Biochemist: Which surface of the target does this antibody Fv cover? The target is a 5-oxoprolinase subunit B family protein from Pseudomonadota, possibly just one domain of it.

Target sequence: ICIRDRGKTIEIPVDYGGEYATDLPALCDLSGLSDREVVRIHHEATYRVFALGSAPGFGYLHGLDPRIYMPRKTVPSLKIPKGCVTIGGMQTGVAMLTGPNGWNSIGFATLEMFDPTLPSPAMMAPGDTVRFLPARIEL

Starting design: VH: QVQLVQSGAEVKKPGSSVKVSCKASGGTFRDLTISWVRQAPGQGLEWMGRIKPRRGKTNYAQKFQGRVTITADESTSTAYMELSSLRSEDTAVYYCASQEDLTPDDFEPKEIWGQGTMVTVSS VL: DIQMTQSPSSLSASVGDRVTITCRASQGVNSNLAWYQQKPGKAPKLLIYDASSLQTGVPSRFSGSGSGTDFTFTISSLQPEDIATYYCQQQRDDVRTFGGGTKVEIK

A model of the two together, with the target as the first chain:
């Protein structure tokens, strides 16, 4: 591991399950896991920001457990709210825009991750560590 | 610890309605899921429906769709189940049960049942 | 709604016997399957969640296995206090469903 700047640790409170976890049942069916097991596996992992996406503040997170990989939808959902905690292929991330999105939503985070009034508007930078902290688990 | 106390036994005539209450204490009501399950004498358990008080979201078993209404009142920490158009086969003990949201350090279900309410439907 | 077929509907066994109860779902429920114990005049008690996980305080003679559509509940050595009716419940869908129950008696 590069020690150059020891990227910062970002802790993101997540409401797992509930209204916004529209793809959690499908992930359970695909993986054979229960919803509790999916949530445990997702939140206990430590993630790294691999790269930033074109959406302001979006980070592609590396470190997803292979048991919960889930391909992006071939037909995107019409409306995934900003803040949805999602899985796309081997990556996870937090949706930064409300709208059509092919990633699979398993929860919701309200933490603002882009603030254009700051010198460094995006909360995430490549090399940062991300951890998801369950704030609520509604299954 | 959550505790659930249900309203008392009722005797009803066919065609009427019954409304059973389920009062929660010892927890945060809006963080509970309240389910309703009935059991006719000598018969098995029958899941009727549930409510999540935080958002008021309900789910009903197909058998009861259109006859059951489950509501919640956060100000009194009480859930209600109303069953309409009663028939003799609706004679049963009606239970409420709660399940709390999970916590990060304990994914074991936290489930509590009420004492049950006997509803008798007879002419 | 997902239908749950539980068998047998009743059984009799001696103290110390191994007891096996099965439950089949009409469609896959992955591992979202619970087992309940109900003694006469009492509310049901959750014993096993996620198909195989024991609630705290449940004796180790109780176990569950299976995934998808086929599930098994086992009492490794039946005790007198285990006289009860046992139910499976699928928890994959927001609309839950119980199996028909299995009444366990001592010979």

Structural biologist: It covers two helices and their connecting loop, roughly P25 to H43, and the neighbouring C-terminal stretch, L133 to L139. VL sits mainly over the loop, VH over the C-terminal stretch, and both reach target R36. Numbering is sequential along each chain. All structures and outcomes here are computational predictions, with nothing measured.

Biochemist: What does VL N30R/R92V do, in CDR-L1 and CDR-L3?

Structural biologist: It ranks far worse than the starting design. VL N30 originally rests against target C28 and G32 and hydrogen-bonds to D29, which also forms a salt bridge with VL R92. The variant cannot be placed reliably on the target. Crowding at 30 or the lost charge pair at 92 could each be responsible.

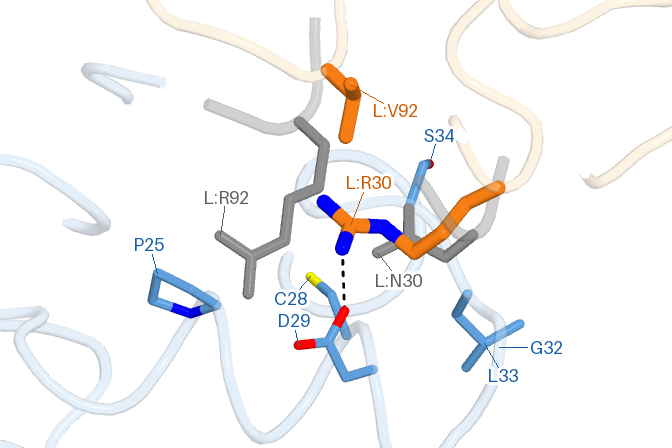
VL N30R/R92V near target C28, D29 and G32, with old side chains gray, new ones orange and target residues blue. These views use one predicted model apiece and draw its polar contacts as dashes; only those that persist from model to model count as bonds in the text.

Biochemist: And VL S31G, in CDR-L1?

Structural biologist: Predicted binding is essentially unchanged. The serine hydrogen-bonds to the backbone of target G32, whereas glycine only grazes G32, L33 and S34. VL N32 gains a hydrogen bond to the target D35 backbone, so the serine's bond seems dispensable or compensated. The starting design remains the current lead.

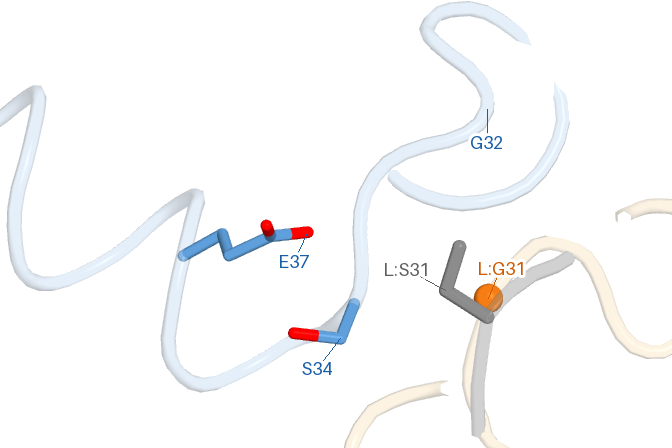
VL S31G beside target G32, S34 and E37.

Biochemist: How does VH P104R fare in CDR-H3?

Structural biologist: It scores above the starting design and becomes the current lead. Proline and arginine both lie against target P134, so the contacts don't explain the gain. Arginine's longer, flexible side chain may fit the C-terminal strand better.

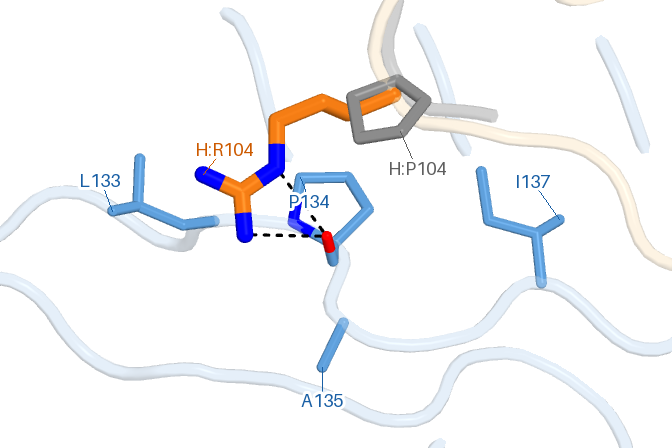
VH P104R with target L133, P134, A135 and I137.

Biochemist: What happens with VL D50V, in CDR-L2?

Structural biologist: Predicted binding is greatly reduced. The aspartate hydrogen-bonds to target S34 and forms a salt bridge with R36, although it also lies near the like-charged E37. Valine can supply neither bond, which may be why no dependable binding arrangement emerges.

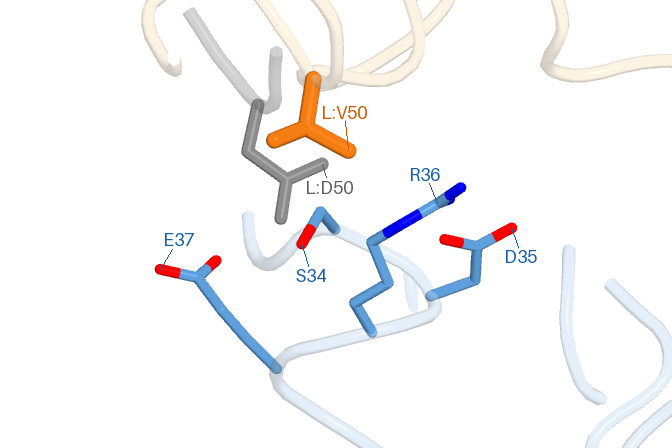
VL D50V beside target S34, D35, R36 and E37.

Biochemist: What about VL D50K?

Structural biologist: That ranks far below the current lead, and its position on the target is uncertain. Lysine could in principle pair with target E37, but it brings positive charge to R36, the aspartate's former partner. That appears to be a poor exchange.

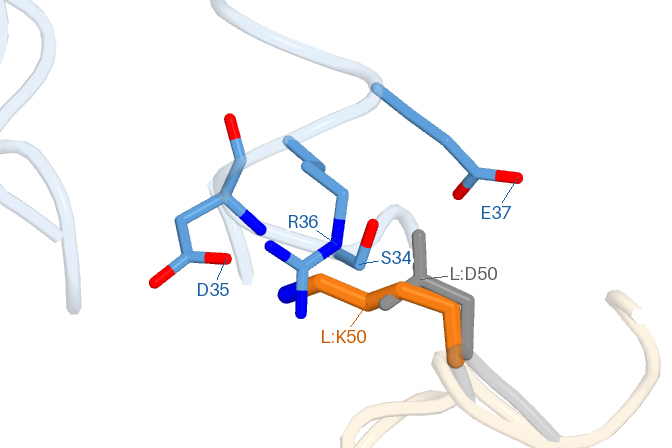
VL D50K, laid onto the earlier design's pose, near target S34, R36 and E37.

Biochemist: And VL D50P?

Structural biologist: It is predicted to destabilize the complex severely, leaving no trustworthy model. Proline has no side-chain group to bond with target S34 or R36, and it restricts the backbone. Losing the carboxylate is the likely common cause, and D50 stays.

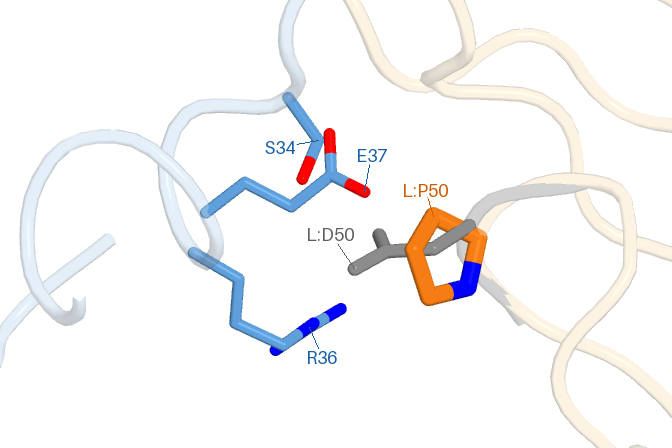
VL D50P, laid onto the earlier design's pose, near target S34, R36 and E37.

Biochemist: How does VH R54K compare, in CDR-H2?

Structural biologist: It scores about level with the current lead. Arginine leans against target R136 despite their shared charge. Lysine stays near that charge and gives up the packing, but forms a salt bridge with E138. These effects may cancel, and R54 is kept.

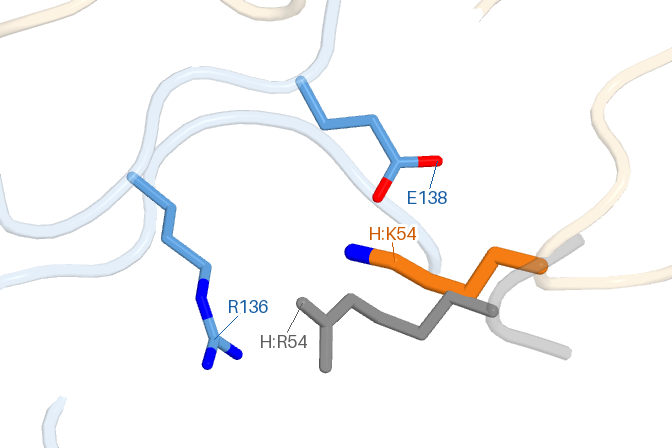
VH R54K with target R136 and E138.

Biochemist: What does VH L102K do in CDR-H3?

Structural biologist: The modelled interaction gets much weaker. Leucine nestles against target R36 and I137, while its backbone hydrogen-bonds to that of I137. With lysine there is no reliable complex to inspect. A positive charge is probably unwelcome between a hydrophobic side chain and an arginine.

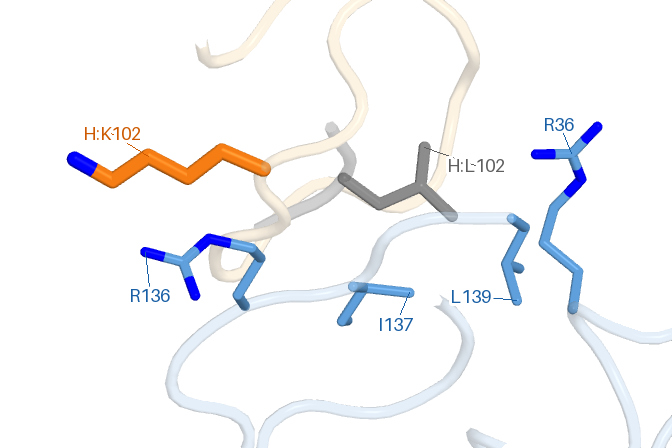
VH L102K, laid onto the earlier design's pose, among target R36, R136, I137 and L139.

Biochemist: What about VL D93S/R96W, both in CDR-L3?

Structural biologist: Predicted binding is improved, and both replacements join the current lead. Neither position touches the target consistently, before or after. Elsewhere, VH F107 gains contact with target H43 and VL D50 with E37, while VH K52 stops packing against E138. An indirect effect on the loops is plausible, but neither replacement can be credited alone.

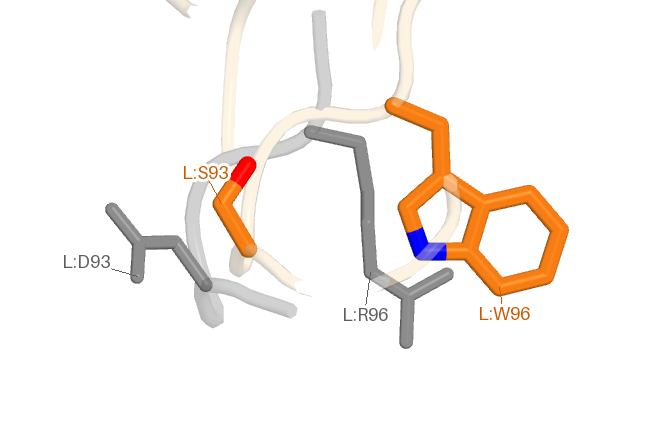
VL D93S/R96W, with no target residue close enough to be drawn.

Biochemist: And VH K52D/L102R, in CDR-H2 and CDR-H3?

Structural biologist: This variant scores far below the current lead and has no convincing placement. VH K52 had hydrogen-bonded to the target L139 backbone, and VH L102 had fitted against R36 and I137. Arginine at 102 may pose the same problem as lysine, but aspartate at 52 could also repel target E138. Their effects cannot be separated.

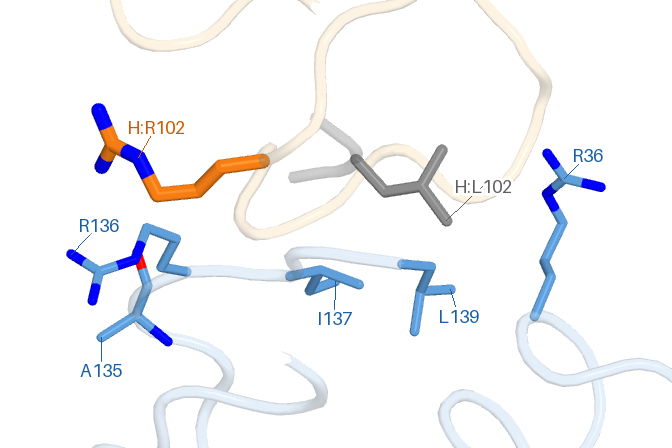
VH L102R, laid onto the earlier design's pose, near target R36, I137 and L139.

Biochemist: What comes of VL S31V?

Structural biologist: It is predicted to stabilize the complex and is carried forward. Valine trades the hydrogen bonds to the target G32 backbone for packing against S34. Meanwhile VH K52 forms a salt bridge with target E138 in place of its bond to L139, and VH D101 settles against R136, though near the like-charged E138. VL N30 loses its bond to target D29, and VH F107 leaves H43. Since glycine at 31 makes little difference, the gain probably comes from added packing or the wider adjustment, rather than from removing the hydroxyl.

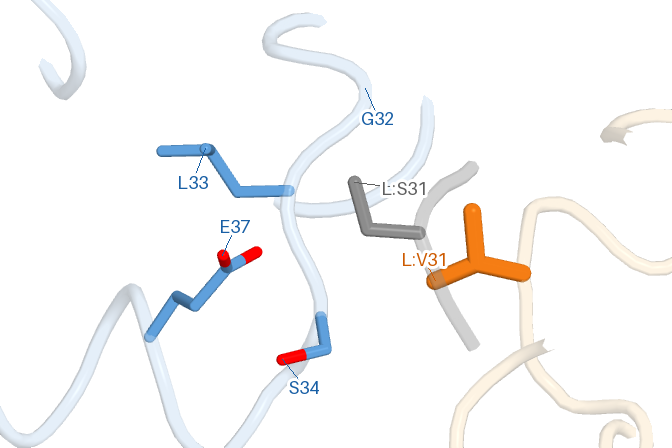
VL S31V beside target G32, L33, S34 and E37.

Biochemist: How about VL N30Q, next door?

Structural biologist: It ranks far worse. In the current lead, asparagine hydrogen-bonds to the backbone of target C28 and L33, while glutamine merely brushes C28, D29 and G32. The VH K52 salt bridge with target E138 also disappears, and a new bond from VL R92 to the target P25 backbone apparently doesn't compensate. Glutamine has the same amide on a chain one methylene longer, so exact reach seems to matter.

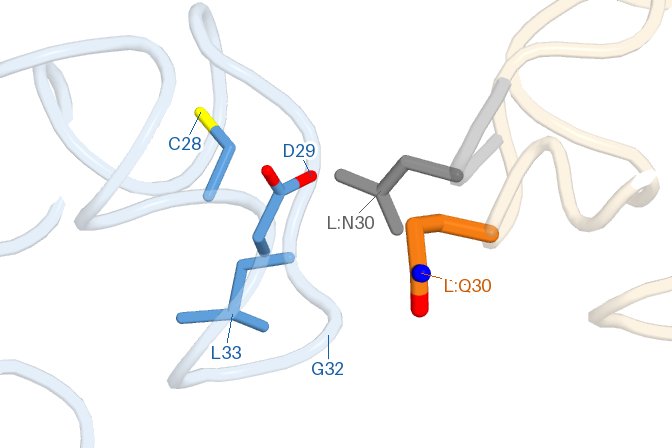
VL N30Q with target C28, D29, G32 and L33.

Biochemist: What does VL W96R do, restoring the original residue?

Structural biologist: Predicted binding is about unchanged, and the current lead keeps W96. Neither residue makes lasting contact with the target. VL N30 gains contact with target G32, and VH R104 loses contact with L133. Tryptophan therefore seems unnecessary in this background. That points toward VL D93S for the earlier gain, but VL S31V has been added since, so it isn't a clean test.

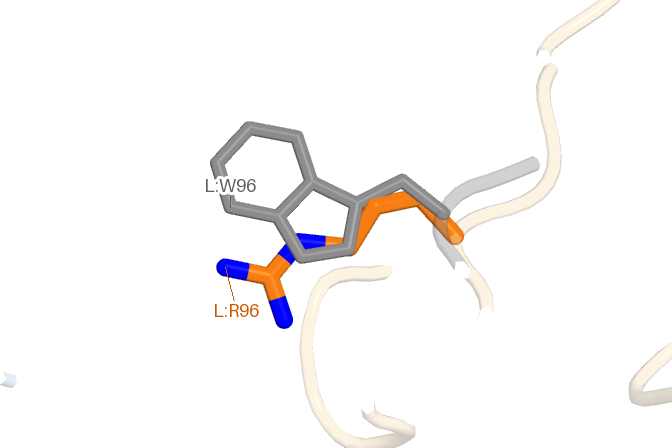
VL W96R, with no target residue near enough to be shown.

Biochemist: And VH R104N?

Structural biologist: The modelled interaction gets weaker. In the current lead, arginine lies along target L133 and P134 and hydrogen-bonds to the P134 backbone. Asparagine retains only the packing against P134, as proline had. Arginine's greater reach may thus explain its advantage over both.

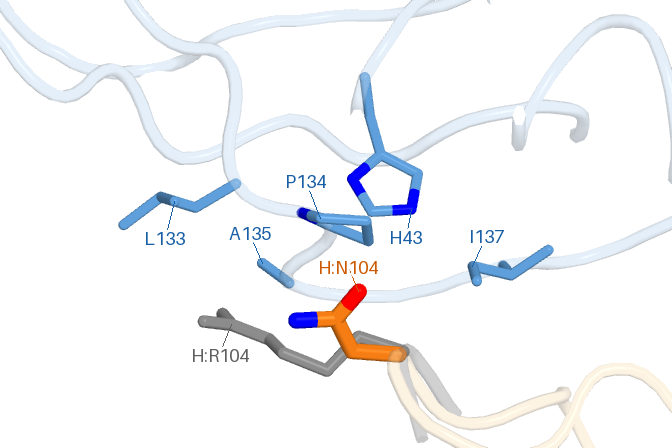
VH R104N near target L133, P134, A135 and I137.

Biochemist: What happens with VL D50Q?

Structural biologist: Predicted binding drops sharply. Glutamine hydrogen-bonds to target D35, whose charge was unfavorable for aspartate, and touches R36. However, the S34 hydrogen bond and R36 salt bridge are gone. VH D101 also loses packing against target R136 and I137, although VH D31 gains a salt bridge with R136. Polarity alone appears insufficient at VL 50.

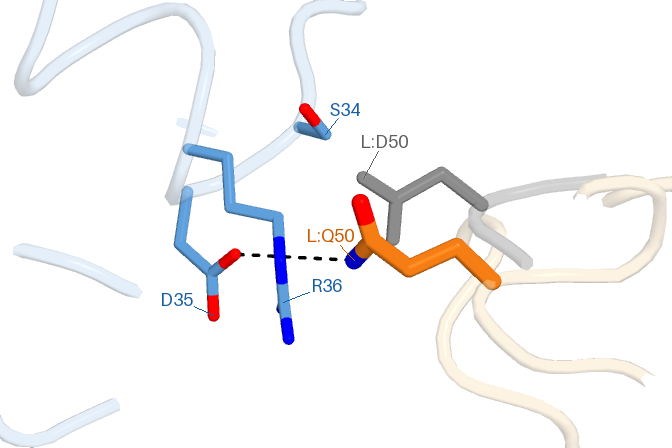
VL D50Q with target S34, D35 and R36.

Biochemist: How does VH D101R/R104K do, both in CDR-H3?

Structural biologist: It ranks worse than the current lead. At 101, a salt bridge with target R136 becomes a like-charge encounter, and contact with E138 is lost. Lysine at 104 keeps contact with target P134 but loses L133 and the backbone hydrogen bond. VH L102 also loses its backbone bond to target I137, while VH D31 pairs with R136. Either replacement could account for the decline.

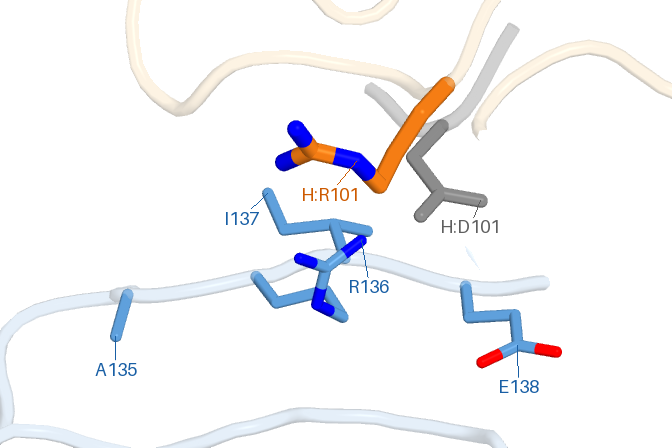
VH D101R near target R136, I137 and E138.

Biochemist: And VH R54L?

Structural biologist: It scores below the current lead. Leucine removes the like charge beside target R136, but hardly reaches R136 or E138, and VH D31 picks up a salt bridge with R136. Arginine packs against R136 and lysine pairs with E138, so this position seems to benefit from a long side chain that engages one of them.

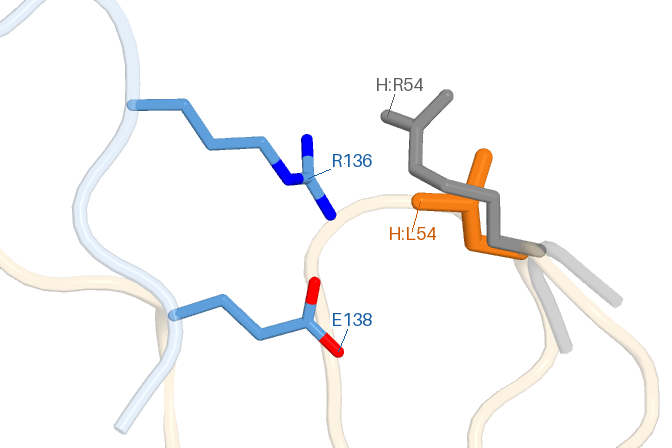
VH R54L beside target R136 and E138.

Biochemist: Which design is best overall?

Structural biologist: The one carrying VH P104R and VL S31V/D93S/R96W. It ranks far better than the starting design, and its interface is predicted with confidence.

Final design: VH: QVQLVQSGAEVKKPGSSVKVSCKASGGTFRDLTISWVRQAPGQGLEWMGRIKPRRGKTNYAQKFQGRVTITADESTSTAYMELSSLRSEDTAVYYCASQEDLTRDDFEPKEIWGQGTMVTVSS VL: DIQMTQSPSSLSASVGDRVTITCRASQGVNVNLAWYQQKPGKAPKLLIYDASSLQTGVPSRFSGSGSGTDFTFTISSLQPEDIATYYCQQQRSDVWTFGGGTKVEIK

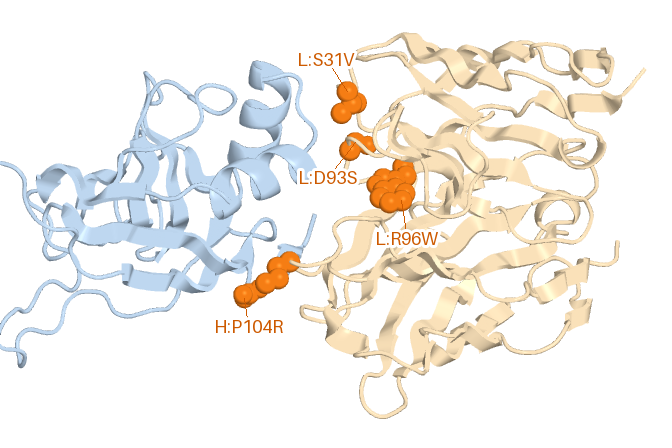
The whole final complex, with the target pale blue, the binder pale orange and side chains that differ from the start as orange spheres.

Biochemist: So what does this target want from a binder?

Structural biologist: The predictions favor surrounding target R36, with aspartate at VL 50 pairing with it and bonding to S34, and leucine at VH 102 fitting against it and I137. VH F107, VH P109 and VL Y49 pack there too, though none is varied. Along the target's loop, they favor a short amide at VL 30 to bond with the backbone and a small hydrophobic valine at VL 31. Along the C-terminal stretch, they favor arginine at VH 104 and a long basic residue at VH 54.

The final model also pairs VH D101 with target R136, VH K52 with E138, VH R55 with E19 and VL R92 with D29, but none of these is tested alone. The predictions argue against removing the carboxylate at VL 50, putting positive charge at VH 102, lengthening VL 30, or placing shorter, uncharged side chains at VH 54 and 104.